Q: The target is a cupin domain-containing protein from Nocardioides pantholopis: MDPLLSAQLLADLPPVEVAPGVVRRSLFSSDRLTAWVIDFEPGSRWPEVDHHGEEERYFVLSGELIEDGQRIPAGSYVRWAAGSSHQPSSEVGARILGHNVVGPHS

The starting nanobody, numbered sequentially along its chain, is: QVQLVETGGGSVQAGDSLTLSCAASERIPNPPNMGWYRQVPGKEREPVAALFTSSGTTNYADSVEGRFTISRDNAKNTMYLRMSSLKPEDTAVYYCAAIVAYSLSDVYQYWGQGTQVTVSS

This is the structural model for those sequences.
Amino acid sequence: MDPLLSAQLLADLPPVEVAPGVVRRSLFSSDRLTAWVIDFEPGSRWPEVDHHGEEERYFVLSGELIEDGQRIPAGSYVRWAAGSSHQPSSEVGARILGHNVVGPHS
Amino acid sequence: QVQLVETGGGSVQAGDSLTLSCAASERIPNPPNMGWYRQVPGKEREPVAALFTSSGTTNYADSVEGRFTISRDNAKNTMYLRMSSLKPEDTAVYYCAAIVAYSLSDVYQYWGQGTQVTVSS
Repeated sequence: MDPLLSAQLLADLPPVEVAPGVVRRSLFSSDRLTAWVIDFEPGSRWPEVDHHGEEERYFVLSGELIEDGQRIPAGSYVRWAAGSSHQPSSEVGARILGHNVVGPHS
Repeated sequence: QVQLVETGGGSVQAGDSLTLSCAASERIPNPPNMGWYRQVPGKEREPVAALFTSSGTTNYADSVEGRFTISRDNAKNTMYLRMSSLKPEDTAVYYCAAIVAYSLSDVYQYWGQGTQVTVSS
């Protein structure tokens, strides 16, 4: 049994530009969990309100994210309840590492 | 489940115009990024034009700027690429693509099957 399942260099993962200055990279995707990294250039915004059925969590790795008018600096770990909505943006730029967890009884 | 279908390709002479259409098999509710790519056999697929629907921003490859125009009919969920002043170098298979972002976790990229454009001197 090989305990190491994967090791991924972020720069090698396919970038997907979802809006001007907003690039998403998928880290892992299964029917129970998704994991991703999103980069926001200064002045950028996720293109629409994010509606998510599962609990969403992310760590602000660099810069500063804006959510509901609140500034969330690097070093913050943020949790959004299942079924909630938000639209993240950044004035100064940000990188966030996040995941959404699918519950067994969702 | 969503399928994109390109139409409008064909053979034309240098200097002619063509308009490509890209229609979805079903309604795509929130396609924040739509675009056109092209591929010459033996080479990698390259971006041609992009439309970011929330801002209305358009981007073009340097080789087509001023000659090609991307546009969208929101009511018909159809994207267009109007190509004017065509050159033999524009000969390629043209693909439409759409990125749909339902959430930070649900981001999908859809591709069409491609349509051939051939420009003769």

A: All structures and binding effects here are computed estimates that experiments would have to confirm.

Q: In the binder's CDR2, F52 lies against target E17, V18, A19 and P20, while S54 grazes P47. Is F52R+S54T predicted to strengthen binding?

A: No, predicted binding gets far weaker, with no reliable placement. Arginine may suit this largely nonpolar stretch poorly, though its effect is not isolated.

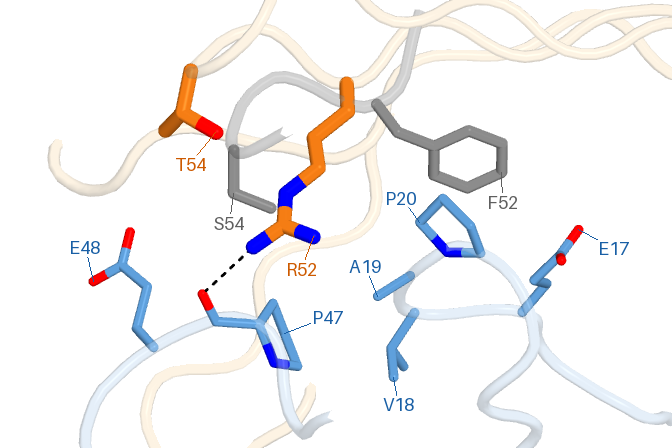
F52R+S54T near target E17 to P20, P47 and E48, with old side chains gray, new ones orange and target residues blue. Dashes in these pictures mark polar contacts in a single prediction; a bond that most other predictions lack is treated as absent in the text.

Q: In CDR3, I99 touches target V16, and L104 fills a pocket including W36, I38 and W46, its backbone hydrogen-bonding to R24 and D50. True or false: I99R+L104V improves predicted binding.

A: False; it falls sharply, and the binder's position becomes uncertain. Arginine puts charge beside a hydrophobic residue, and valine may underfill the pocket.

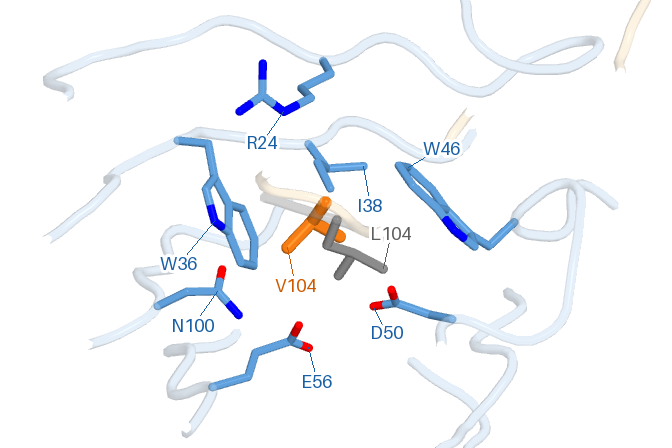
L104V among target W36, I38, W46 and D50.

Q: Binder N30 has no steady contact, while V107 rests on target R24 and W46. In the model, does N30R+V107D tighten or loosen the complex?

A: It loosens it greatly, leaving no dependable pose. Burying aspartate against tryptophan may cost more than nearby R24 can repay.

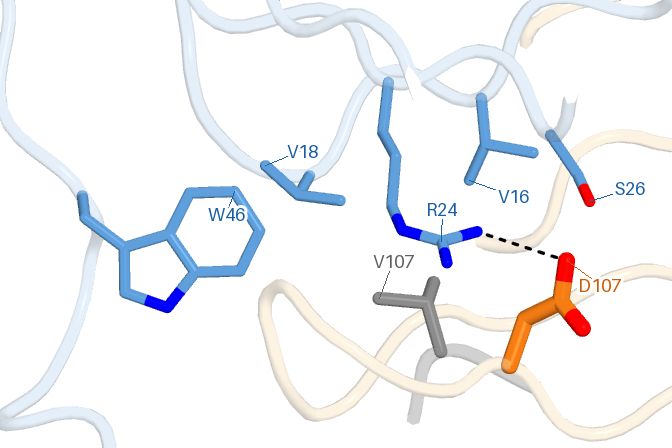
V107D near target R24 and W46.

Q: Binder S105 touches target T34 and N100, and its backbone hydrogen-bonds to R24. Is F52Y+S105G, which also alters the ring beside P20, expected to strengthen binding?

A: No, predicted binding stays roughly level. Y52 hydrogen-bonds to target E17 but loses packing on V18, and G105's backbone bonds to T34 instead. Gains and losses may cancel.

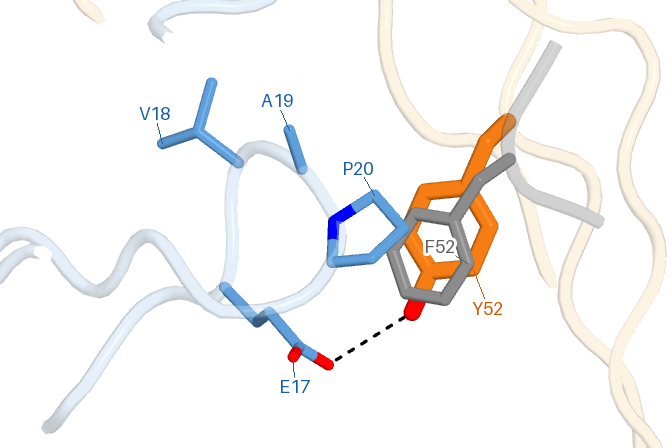
F52Y beside target E17 to P20.

Q: Binder A101 and V107 both touch target W46. True or false: A101R+V107N strengthens predicted binding.

A: False; it gets much weaker, with no convincing arrangement. Both substitutions bring polar groups to an aromatic surface, and arginine may also crowd it.

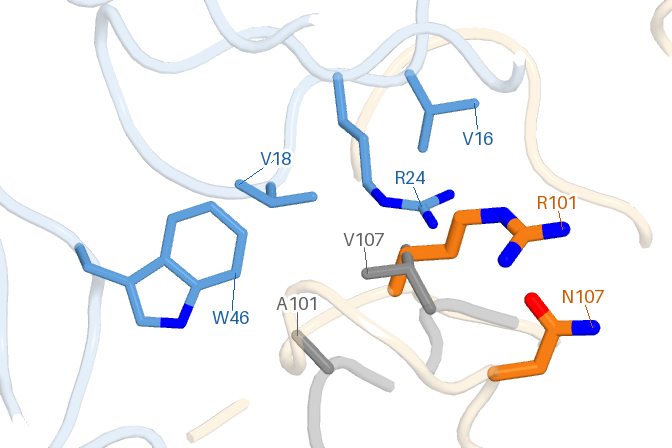
A101R+V107N near target V18, R24 and W46.

Q: Binder P32, in CDR1, touches target P47, and L104 occupies the pocket. Does P32A+L104F tighten or loosen the modelled complex?

A: It tightens it, and this variant becomes the reference. F104 keeps the backbone bonds and additionally reaches target Y58, H86 and I96. A32 loses contact while binder P31 meets P47 and E48. Fuller pocket packing may help, but neither substitution is isolated.

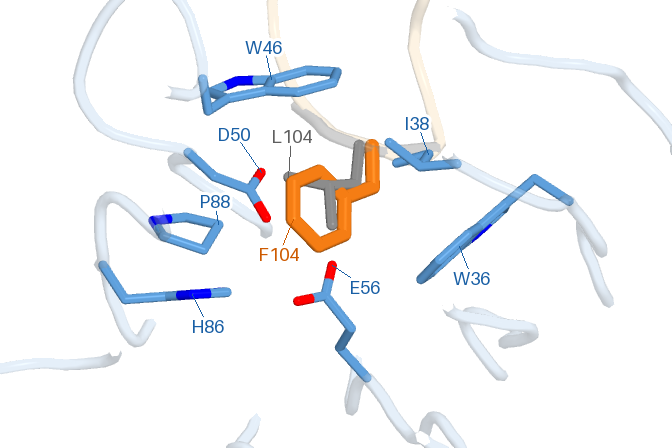
L104F among target W36, I38, W46 and H86.

Q: Binder S54 skims target P47, and T57 sits on P20. Does S54H+T57V strengthen the predicted hold?

A: No, it stays about the same. H54 still only skims P47, and valine, shaped like threonine, keeps the P20 contact.

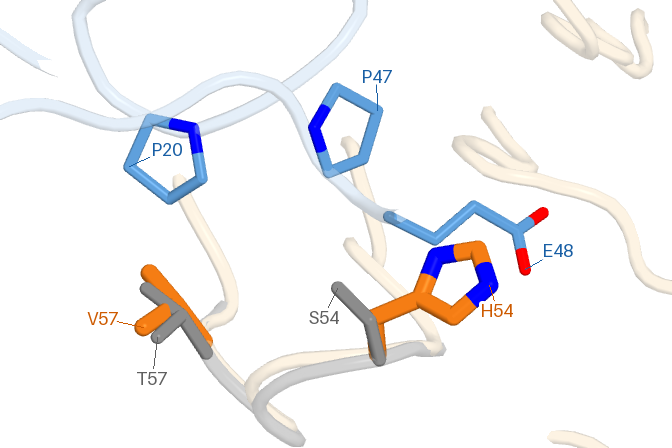
S54H+T57V near target P20, P47 and E48.

Q: Binder N33 hydrogen-bonds to the backbone of target E17, and Y102 brushes V49, D50 and H51. True or false: N33A+Y102R improves predicted binding.

A: True, and it becomes the reference. A33 gives up the bond and R102 remains peripheral, while binder A32 meets target P47 and V107 regains W46. Other contacts disappear, so the gain has no clear explanation.

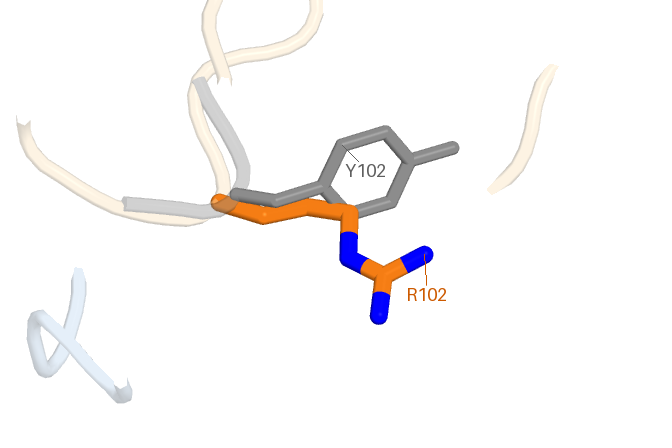
Y102R, with no target residue close enough to draw.

Q: Binder T57 contacts target P20, and S103 lightly touches W46 and D50 to H52. In the model, does T57S+S103R tighten or loosen the complex?

A: It loosens it. R103 lies against target H51 and H52, but S57 hardly reaches P20. Losing threonine's methyl group may outweigh the added contact, or arginine may fit awkwardly.

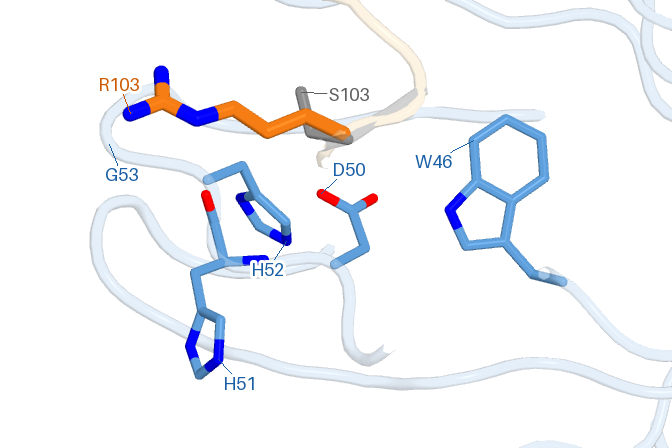
S103R near target D50, H51 and H52.

Q: Binder S54 grazes target P47, and V107 sits against R24 and W46. Is S54V+V107W predicted to strengthen binding?

A: No, predicted binding gets far weaker. V54 makes little contact, W107 trades W46 for V16, and binder F104 loses its backbone bond to target D50. The bulky tryptophan may displace the loop.

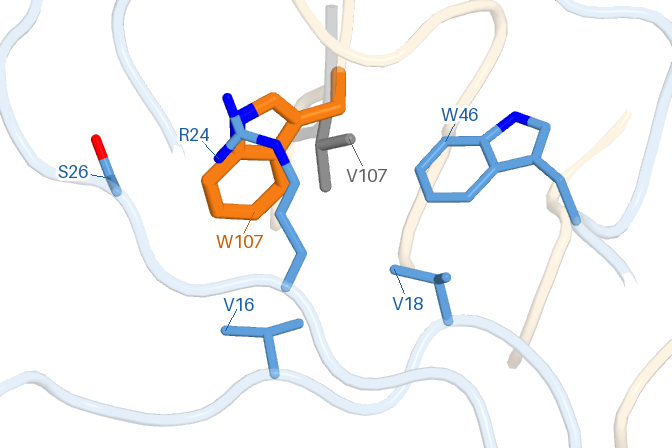
V107W near target V16, R24 and W46.

Q: Binder F52 covers target E17 to P20, and F104 fills the pocket. True or false: F52Y+F104L improves predicted binding.

A: False; it is essentially unchanged. Y52 adds a hydrogen bond to target E17, while L104 loses Y58, H86 and I96. Either these offset each other or leucine serves about as well as phenylalanine.

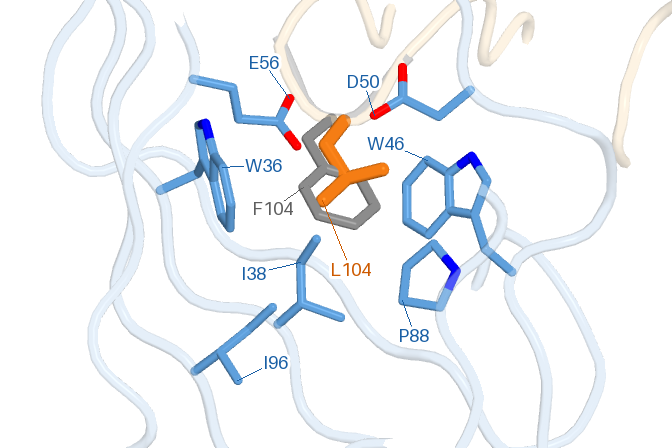
F104L among target W36, I38, W46 and I96.

Q: Binder R102 skirts target V49 to H51, and F104 reaches deep into the pocket. Does R102H+F104I tighten or loosen the modelled complex?

A: Neither; it holds about level. H102 just grazes target H51. I104 touches fewer residues but keeps W36, I38, W46 and both backbone bonds, which may be the essential part.

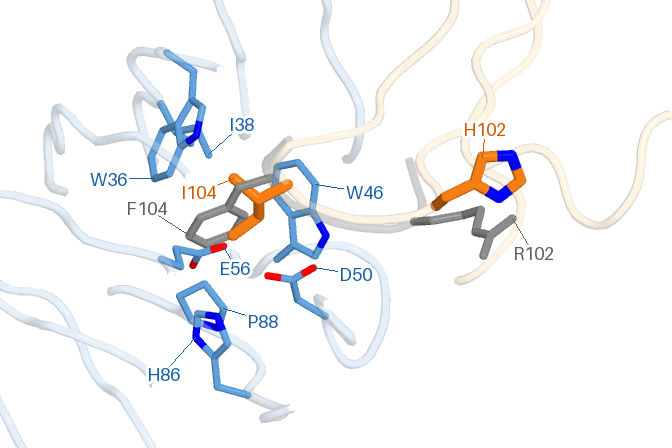
R102H+F104I, with target W36, I38, W46 and D50.

Q: With binder F104 in that pocket and V107 on target R24 and W46, is F104W+V107E expected to strengthen binding?

A: No, predicted binding drops steeply, and no trustworthy pose emerges. Tryptophan may overfill the pocket, or glutamate may be a poor neighbor for W46.

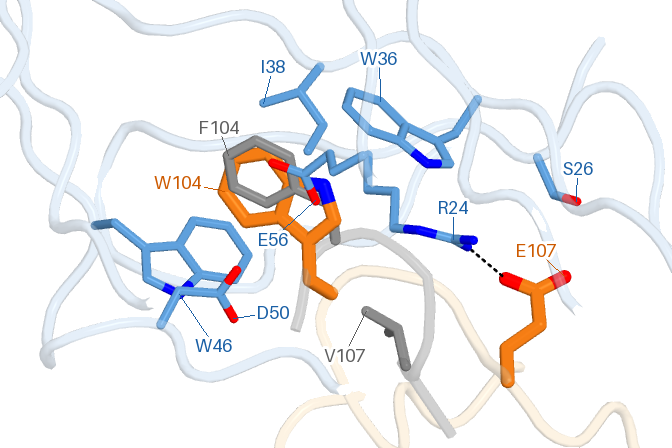
F104W+V107E near target R24, W36, I38 and W46.

Q: Binder F52 spans target E17 to P20, and S103 brushes H52 and its neighbors. True or false: F52R+S103N strengthens predicted binding.

A: False; it gets far weaker, with no settled position. Both F52R variants fare this way, which suggests the ring matters.

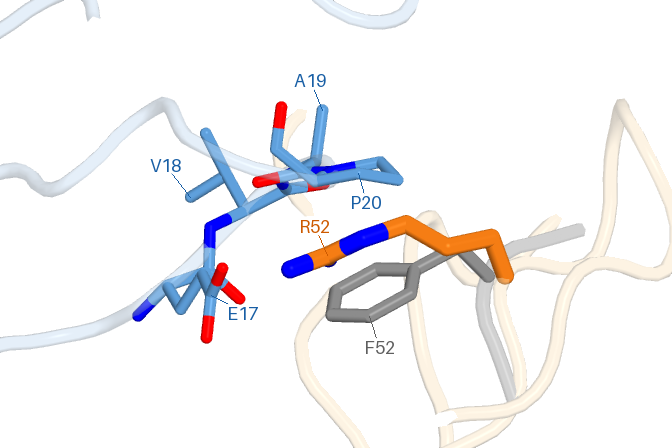
F52R, overlaid on the earlier design's pose, beside target E17 to P20.

Q: Binder F52 lies along that same stretch, and V107 against target R24 and W46. In the model, does F52V+V107Q tighten or loosen the complex?

A: It loosens it greatly, and the placement is unreliable. Valine probably covers less than the ring, and glutamine is polar, so either could be responsible.

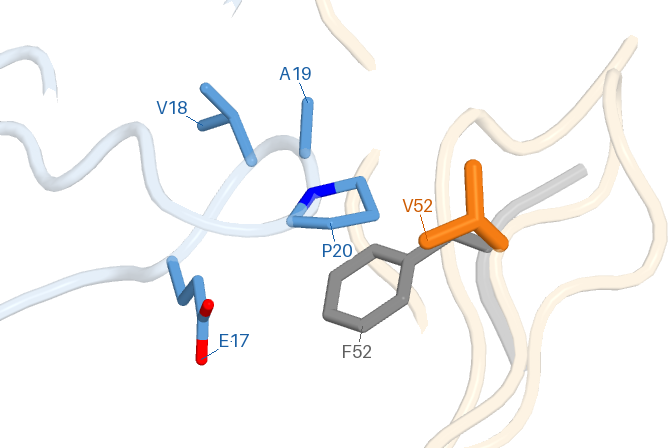
F52V, overlaid on the earlier design's pose, beside target E17 to P20.

Q: Binder S54 hardly reaches target P47, and I99 touches V16. Does S54H+I99V strengthen the predicted hold?

A: Yes, and it becomes the reference. V99 keeps V16, H54 lies against target P47 and E48, and both H54 and binder N30 hydrogen-bond to E48. Those bonds may help, but S54H+T57V gave no gain, so histidine's value may depend on its surroundings.

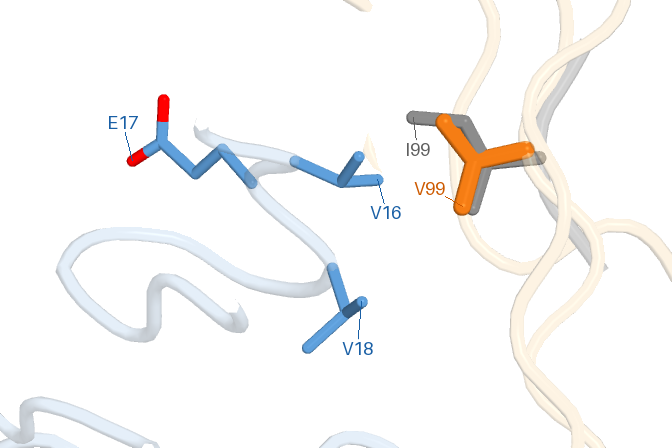
I99V beside target V16, E17 and V18.

Q: Binder T57 rests on target P20, and S105 on T34 and N100. True or false: T57V+S105G improves predicted binding.

A: False; it is essentially unchanged. V57 keeps P20, G105's backbone bonds to target N100, and binder R102 gains a backbone bond to H51. These may merely replace serine's packing.

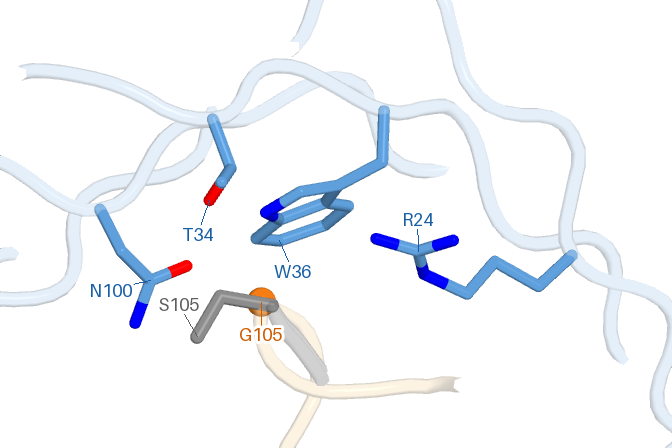
S105G near target R24, T34, W36 and N100.

Q: Binder V100 has no steady contact, unlike S105 on target T34 and N100. Does V100T+S105G tighten or loosen the modelled complex?

A: Neither; it barely changes. T100 also lacks steady contact, and G105 only brushes its surroundings. Binder A101 meets target W46 and R102 bonds to H51, perhaps compensating.

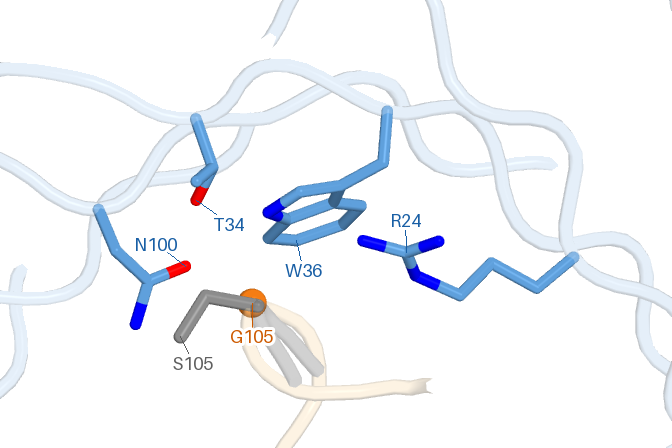
S105G beside target T34 and N100.

Q: Binder T53 makes no lasting contact, and S105 touches target T34 and N100. Is T53V+S105G predicted to strengthen binding?

A: No, predicted binding stays roughly where it was. V53 does not engage either, while G105 and R102 form backbone bonds to target N100 and H51, respectively. Serine's side chain seems dispensable.

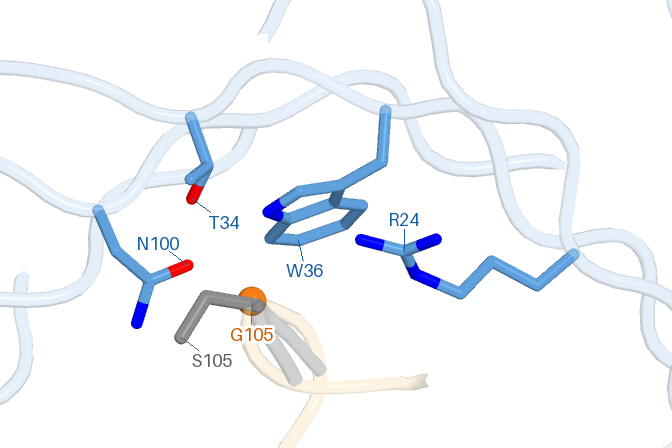
S105G with target R24, T34, W36 and N100.

Q: Which design is best overall?

A: The one carrying P32A+N33A+S54H+I99V+Y102R+L104F. Its predicted binding is far better than the start's, with moderate confidence in the interface. Its sequence is: QVQLVETGGGSVQAGDSLTLSCAASERIPNPAAMGWYRQVPGKEREPVAALFTHSGTTNYADSVEGRFTISRDNAKNTMYLRMSSLKPEDTAVYYCAAVVARSFSDVYQYWGQGTQVTVSS

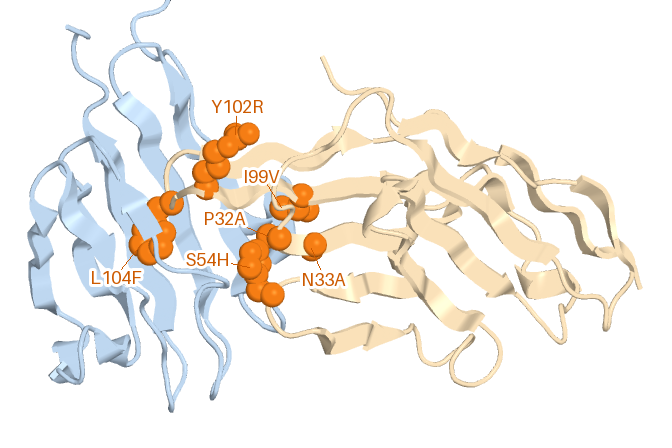
The whole final complex, with the target pale blue, the binder pale orange and changed side chains as orange spheres.

Q: What does this target want from a binder?

A: The predictions favor a hydrophobic anchor at binder position 104, in the pocket of target W36, I38 and W46, with backbone bonds to R24 and D50. Phenylalanine reaches furthest, though leucine and isoleucine appear tolerated. They also favor phenylalanine or tyrosine at 52 over target E17 to P20, and valine at 107 against R24 and W46.

Around that core, the modelled preferences are valine or isoleucine at 99 on target V16, threonine or valine at 57 on P20, and histidine at 54 where it can reach E48. Serine and glycine both suit 105.

The predictions argue against polar or bulky residues at 107, arginine or valine at 52, valine or tryptophan at 104, and arginine at 99, 101 or 103. Because substitutions come in pairs, each preference remains an inference.